# Nanobody design against a Spiroplasma NifU domain protein

The target is the NIF system FeS cluster assembly NifU C-terminal domain-containing protein from Spiroplasma.

Target sequence: MNSIELLESLKELLSDLVPKDCKYFLDFKFEDNESIQFVLVTFDASVSLFVNNSNTGILNHILPILNSRISKFKKEIVIDIEVFENYGK

Starting nanobody, numbered sequentially: EVQLVESGGGLVQAGESLRLSCAASGSTSDIIVMGWYRQPPGKQREGVAAINIDSETLYAESVKGRFAISKANAKNTVYLQMNSLRPEDTAVYYCKVLMSRASYWGQGTQVTVSS

Co-folded model of the target and the binder:
Amino acid sequence: MNSIELLESLKELLSDLVPKDCKYFLDFKFEDNESIQFVLVTFDASVSLFVNNSNTGILNHILPILNSRISKFKKEIVIDIEVFENYGK
Amino acid sequence: EVQLVESGGGLVQAGESLRLSCAASGSTSDIIVMGWYRQPPGKQREGVAAINIDSETLYAESVKGRFAISKANAKNTVYLQMNSLRPEDTAVYYCKVLMSRASYWGQGTQVTVSS
């Protein structure tokens, strides 16, 4: 599976897991010998949905599965979050 | 290396419109996301709008329906159309470009909206 096919698969997986009212997009960054890197762009109010210190975020759950030895991906899959800060309410 | 040049800022009255431009030059083949941030007086920089290679867009809730981001791929230029401007939109507006392995900021352009 190449990085473009992986991107589309991740988009499909996220579309099933992320609430419809949560705005974000996901794009490929680069691939090197050790990793395949993506960026997820979202707002600060939504970040905890994806990643949080209580390990209850969507990415907290799916990344360990994708990076397990059973998955057969030979490289680490990394999703960096680019956060749009919304200061004030 | 990428250089960003912002333009289009200025002083306007509430309810008026401005269009910001950000032209990217240099090694621009790996641009993934282009976007706008703003820093209001005495506040932290905040995201305004972003557009990716597939033309998917994101907007801060405070500008949704009033601002529109767009791009001209042939010019490596991103635009921010700002309609129905309010005094709280007063800020320095910064272009940001996210590349595969780096990101770059523009120098900023001042937008001032008087009541």

All structures and binding effects described here were computed, and none was measured.

## 1. M99G

M99G left predicted binding essentially unchanged. Met99 in CDR3 only grazed the target's Lys29, as did glycine, so the side chain apparently contributed little. Neighboring Ser100 lost its hydrogen bond to the Lys29 backbone without evident cost. The starting design remained the current lead.

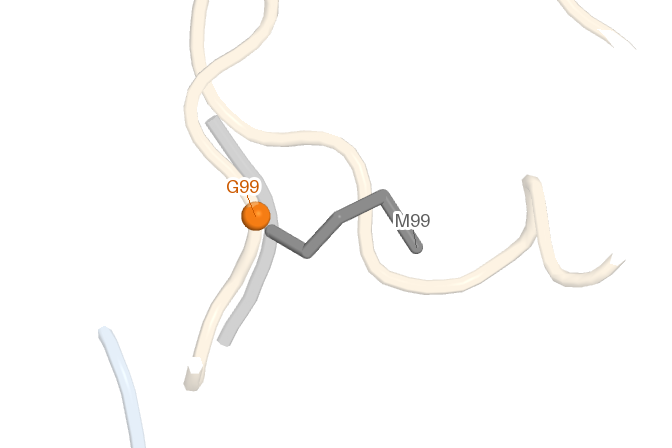
M99G, with no target residue near enough to draw; close-ups show old side chains in gray, new ones in orange and target residues in blue. Only one of the repeated predictions is pictured each time, with dashes for its possible hydrogen bonds; the text counts only contacts that most of the models share.

## 2. L98P

The L98P mutant was a far poorer predicted binder and was dropped. Leu98 in CDR3 had rested against the target's Val39, whereas the mutant could not be placed reliably. Proline shortens the side chain and constrains the backbone, and either may have disturbed the loop.

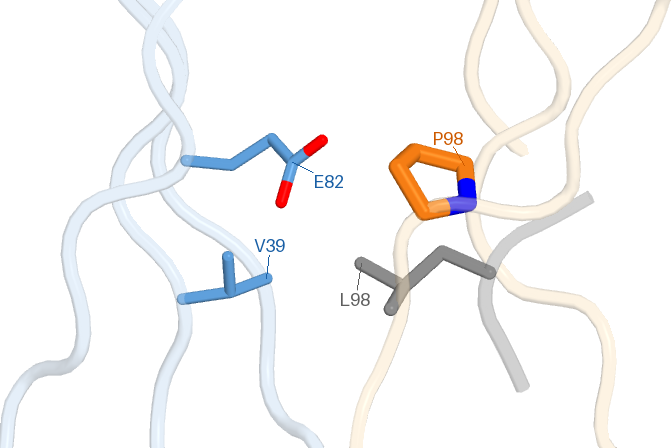
L98P overlaid on the earlier design's pose, beside target Val39 and Glu82.

## 3. E56Q

E56Q improved predicted binding and became the current lead. Glu56 in CDR2 had lain against the target's Phe25 with its negative charge near the target's Asp27. Glutamine, similar in shape but neutral, kept the ring contact and probably relieved the repulsion. An unfavorable approach between binder Lys64 and target Lys23 also disappeared.

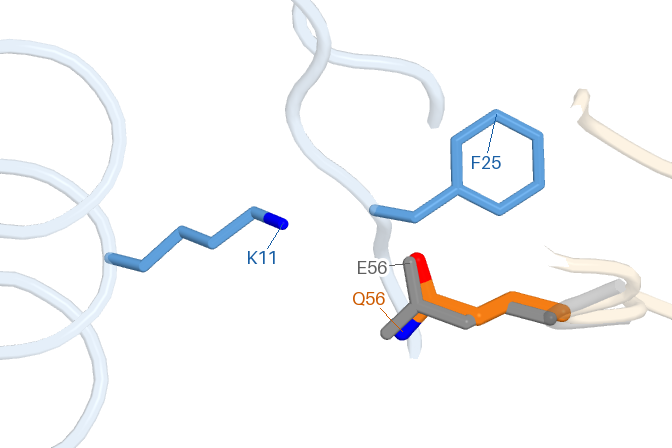
E56Q with target Lys11 and Phe25.

## 4. L58F + L98Y

Predicted binding fell sharply with L58F + L98Y, and neither mutation was kept. Leu58 in CDR2 had nestled among the target's Lys23, Tyr24, Phe25, Val41, Phe43 and Phe84, while Leu98 met Val39. No dependable binding geometry emerged for the mutant. The aromatic rings may have been too bulky, though either alone could have been responsible.

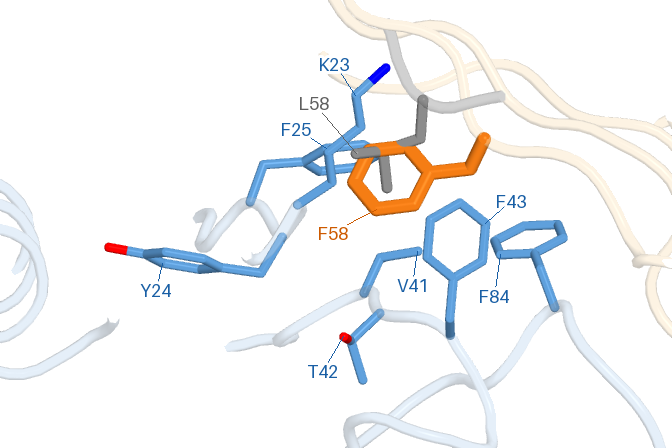
L58F among target Lys23, Tyr24, Phe25, Val41, Phe43 and Phe84.

## 5. K96F

K96F gave weaker predicted binding than the current lead and was rejected. Lys96 in CDR3 had formed a salt bridge with the target's Glu82, but phenylalanine found no lasting contact. Framework hydrogen bonds from Tyr37 to Glu82 and from Gly47 to the target's Phe84 backbone also vanished. A ring probably could not replace lysine's flexible reach and polar tip.

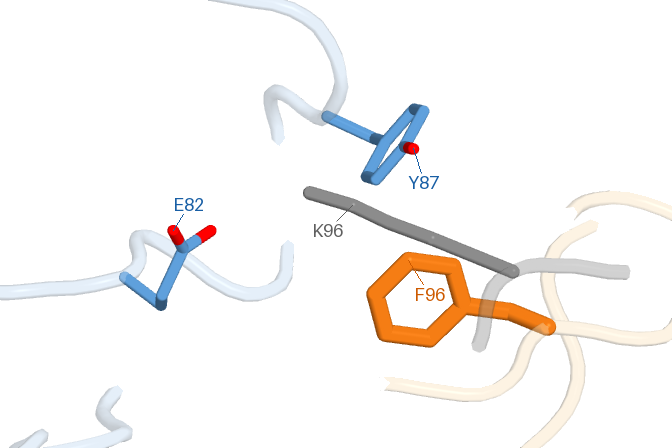
K96F with target Glu82 and Tyr87.

## 6. R101P

With R101P, predicted binding was greatly reduced, so arginine stayed. Arg101 in CDR3 had leaned on the target's Phe30, and the mutant's placement was uncertain. Losing the long side chain, stiffening the loop, or both could account for this.

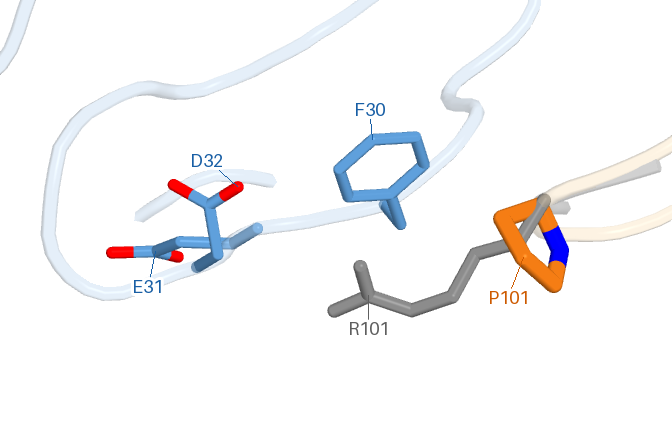
R101P near target Phe30, Glu31 and Asp32.

## 7. I53V

I53V made no appreciable difference to predicted binding and was not adopted. Both isoleucine and valine at this CDR2 position merely brushed the target's Asp27, so the lost carbon probably mattered little.

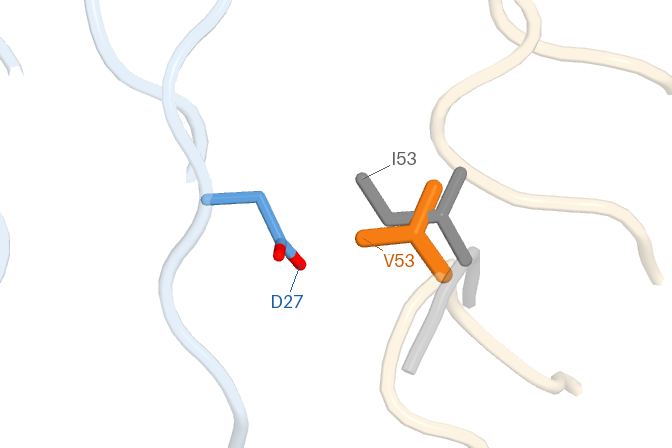
I53V beside target Asp27.

## 8. I32L + L98I

The I32L + L98I mutant was a poorer predicted binder, and the current lead stood. Ile32 in CDR1 had touched the target's Asp27 and Lys29, but leucine reached only Lys29. Binder residue 98 traded hydrophobic Val39 on the target for charged Glu82, a less suitable partner. Both mutations merely moved a branch point, suggesting that shape mattered at one or both sites.

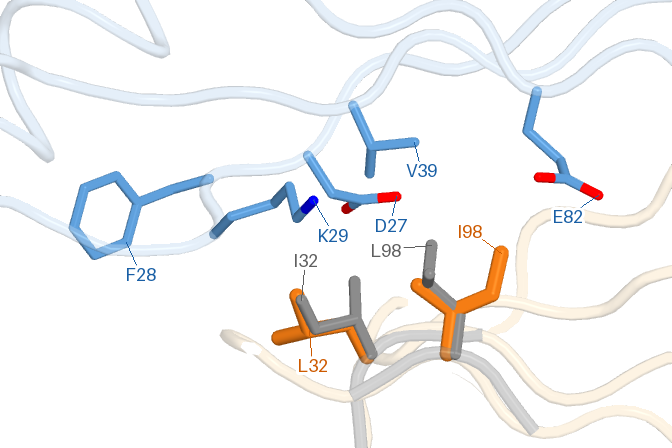
I32L + L98I with target Asp27, Lys29, Val39 and Glu82.

## 9. I32M + S100Q

I32M + S100Q weakened predicted binding considerably and was discarded. Met32 kept isoleucine's contacts and added the target's Phe28. Where Ser100 had only skimmed the target's Lys29 and Phe30, glutamine pressed against both and hydrogen-bonded to the Lys29 backbone. The binder's Gly47 lost its backbone bond to target Phe84, but overall the contacts did not explain so large a decline.

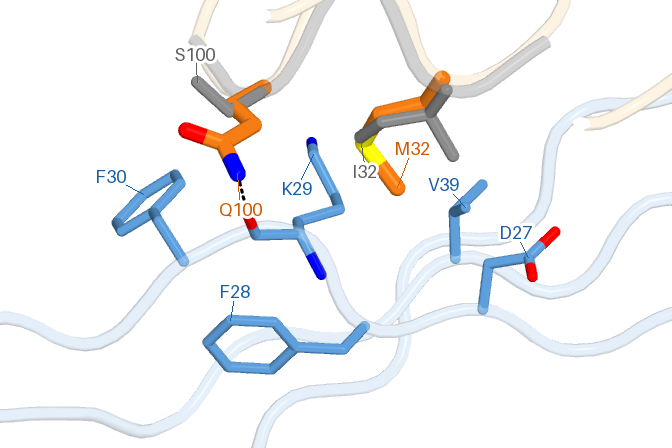
I32M + S100Q along target Asp27, Phe28, Lys29 and Phe30.

## 10. L58A + Y59T

Predicted binding was much weaker for L58A + Y59T, which was set aside. Of leucine's target partners, Ala58 retained only Phe25 and Phe43, and the binder's Gly47 again lost its backbone bond. Tyrosine and threonine at CDR2 position 59 both scarcely met Phe43. An underfilled hydrophobic patch was the likelier cause, although the mutations were not separated.

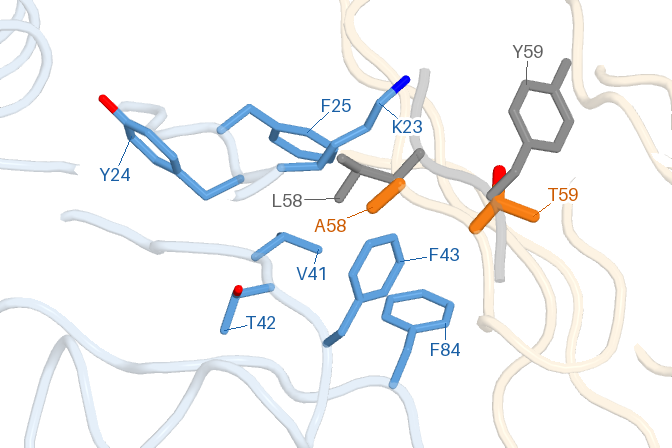
L58A + Y59T facing target Lys23, Tyr24, Phe25, Val41, Phe43 and Phe84.

## 11. I51V + L58M

I51V + L58M yielded a better predicted binder, which became the current lead. CDR2 residue 51 stayed marginal to the target's Phe25, while Met58 kept all of leucine's partners. The binder's Thr57 gained a backbone hydrogen bond to target Lys23. Flexible methionine may have settled better into the patch, but the credit belonged to the pair. The binder's Tyr37 and Gly47 lost their hydrogen bonds to target Glu82 and Phe84, suggesting that these were dispensable.

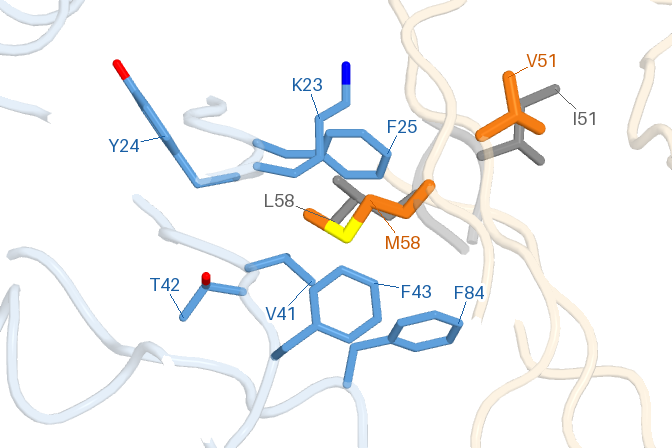
I51V + L58M with target Lys23, Tyr24, Phe25, Val41, Phe43 and Phe84.

## 12. V33I

V33I strengthened predicted binding and was carried into the current lead. Val33 in CDR1 had contacted the target's Phe25, and isoleucine reached Tyr87 as well, plausibly filling space between the rings. The binder's Ser100 exchanged packing against target Lys29 for a hydrogen bond to its backbone, while framework Tyr37 lost its packing against target Phe84.

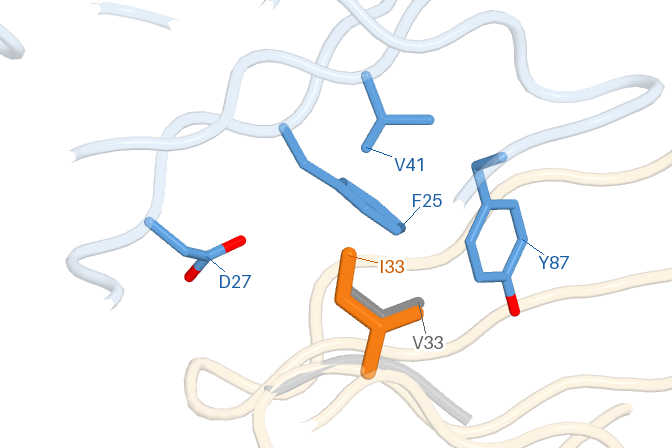
V33I with target Phe25, Asp27, Val41 and Tyr87.

## 13. R101I

R101I reduced predicted binding substantially and was not kept. Isoleucine still met the target's Phe30, but the binder's Tyr37 and Lys96 no longer lay against target Tyr87. Hydrophobic contact with Phe30 thus seemed insufficient. Arginine's length or charge may have helped position the binder, which would also fit the proline result.

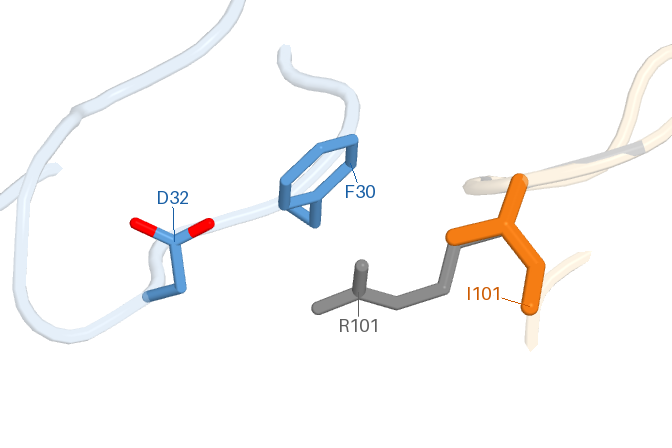
R101I near target Phe30 and Asp32.

## 14. D54G + M58L

The D54G + M58L mutant was a much poorer predicted binder and was abandoned. Asp54 in CDR2 had formed a salt bridge with the target's Lys11, despite lying near the target's Asp27. Glycine made no stable contact, and Leu58 missed target Phe43 and Phe84. The binder shifted, with Tyr37 and Lys96 leaving target Tyr87 for Phe84 and Glu82, respectively. Leucine had served in earlier leads, so losing Asp54 was a plausible but unisolated cause.

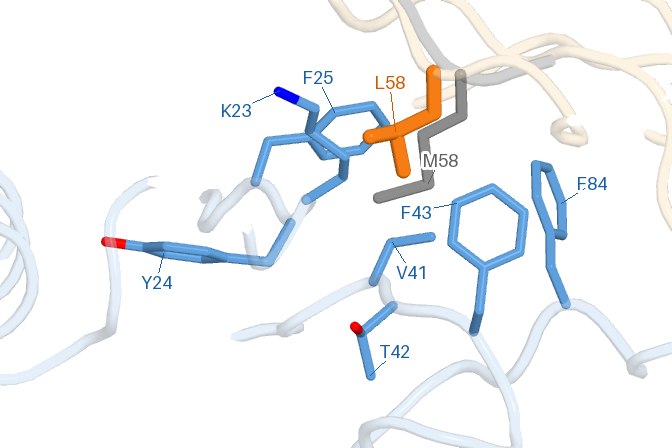
M58L among target Lys23, Tyr24, Phe25, Val41, Phe43 and Phe84.

## 15. M58N

Predicted binding dropped steeply with M58N, so methionine was retained. Asparagine hydrogen-bonded to the target's Lys23 backbone but lost Tyr24, Val41 and Phe84, and the binder's Lys96 stopped packing against target Tyr87. Added contacts from binder Ile33 and Tyr37 did not compensate. A short polar side chain probably suited this largely hydrophobic patch poorly.

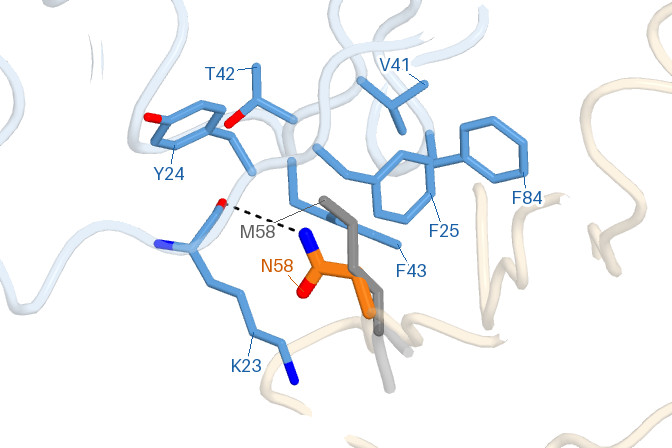
M58N facing target Lys23, Tyr24, Phe25, Val41, Phe43 and Phe84.

## 16. M99G

Repeated on the current lead, M99G again left predicted binding about the same and was not adopted. Neither methionine nor glycine engaged the target consistently.

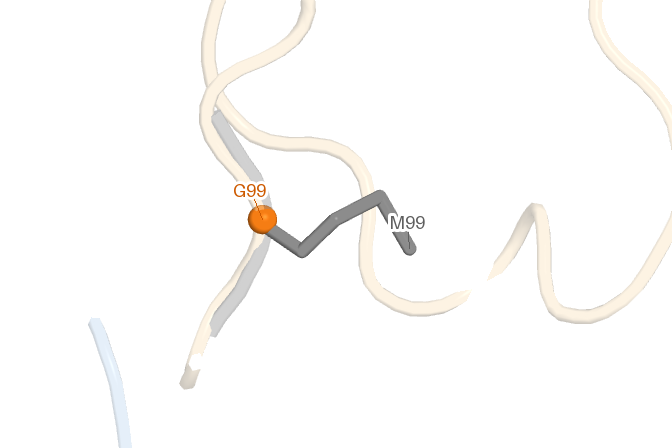
M99G, with no target residue close enough to show.

## 17. Y59I

Predicted binding was effectively unchanged by Y59I, and the current lead stayed. Tyrosine and isoleucine alike only skirted the target's Phe43 and Phe84. The binder's Met58 gained a contact with target Thr42 without evident benefit.

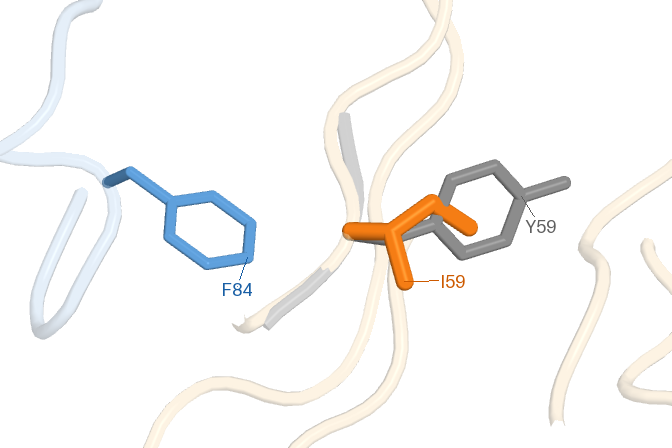
Y59I beside target Phe84.

## The final design

The best design carried V33I + I51V + E56Q + L58M. It was a far better predicted binder than the starting nanobody, with a confidently modelled interface.

Final sequence: EVQLVESGGGLVQAGESLRLSCAASGSTSDIIIMGWYRQPPGKQREGVAAVNIDSQTMYAESVKGRFAISKANAKNTVYLQMNSLRPEDTAVYYCKVLMSRASYWGQGTQVTVSS

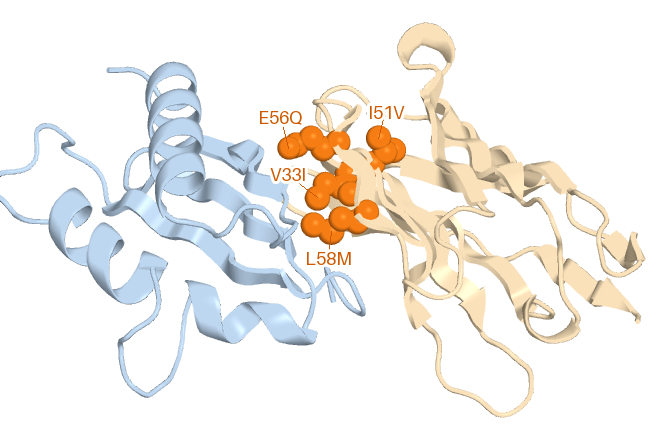
The final complex, with the target in pale blue, the binder in pale orange and the mutated side chains as orange spheres.

## What the target wants from a binder

The predictions favored medium-sized aliphatic side chains against the target's aromatic surface. Binder residue 58 covered the patch around target Phe25, Val41, Phe43 and Phe84, and the best design used methionine there. Isoleucine at 33 linked target Phe25 and Tyr87, and leucine at 98 met Val39 and Tyr87. The binder's Tyr37, Ala50 and Lys96 also gathered around Tyr87.

Near the target's Asp27, the predictions favored neutral glutamine at binder position 56, alongside a hydrogen bond from the binder's Asn52. They also supported keeping binder Lys96, Arg101 against target Phe30 and, less certainly, Ile32 and the salt bridge from Asp54 to target Lys11.

Mutations to avoid were asparagine at 58, proline at 98, phenylalanine at 96, and proline or isoleucine at 101. Alanine at 58 and aromatic rings at 58 or 98 fared poorly too, though only in double mutants. Binder positions 53, 59 and 99 tolerated change but offered no predicted gain.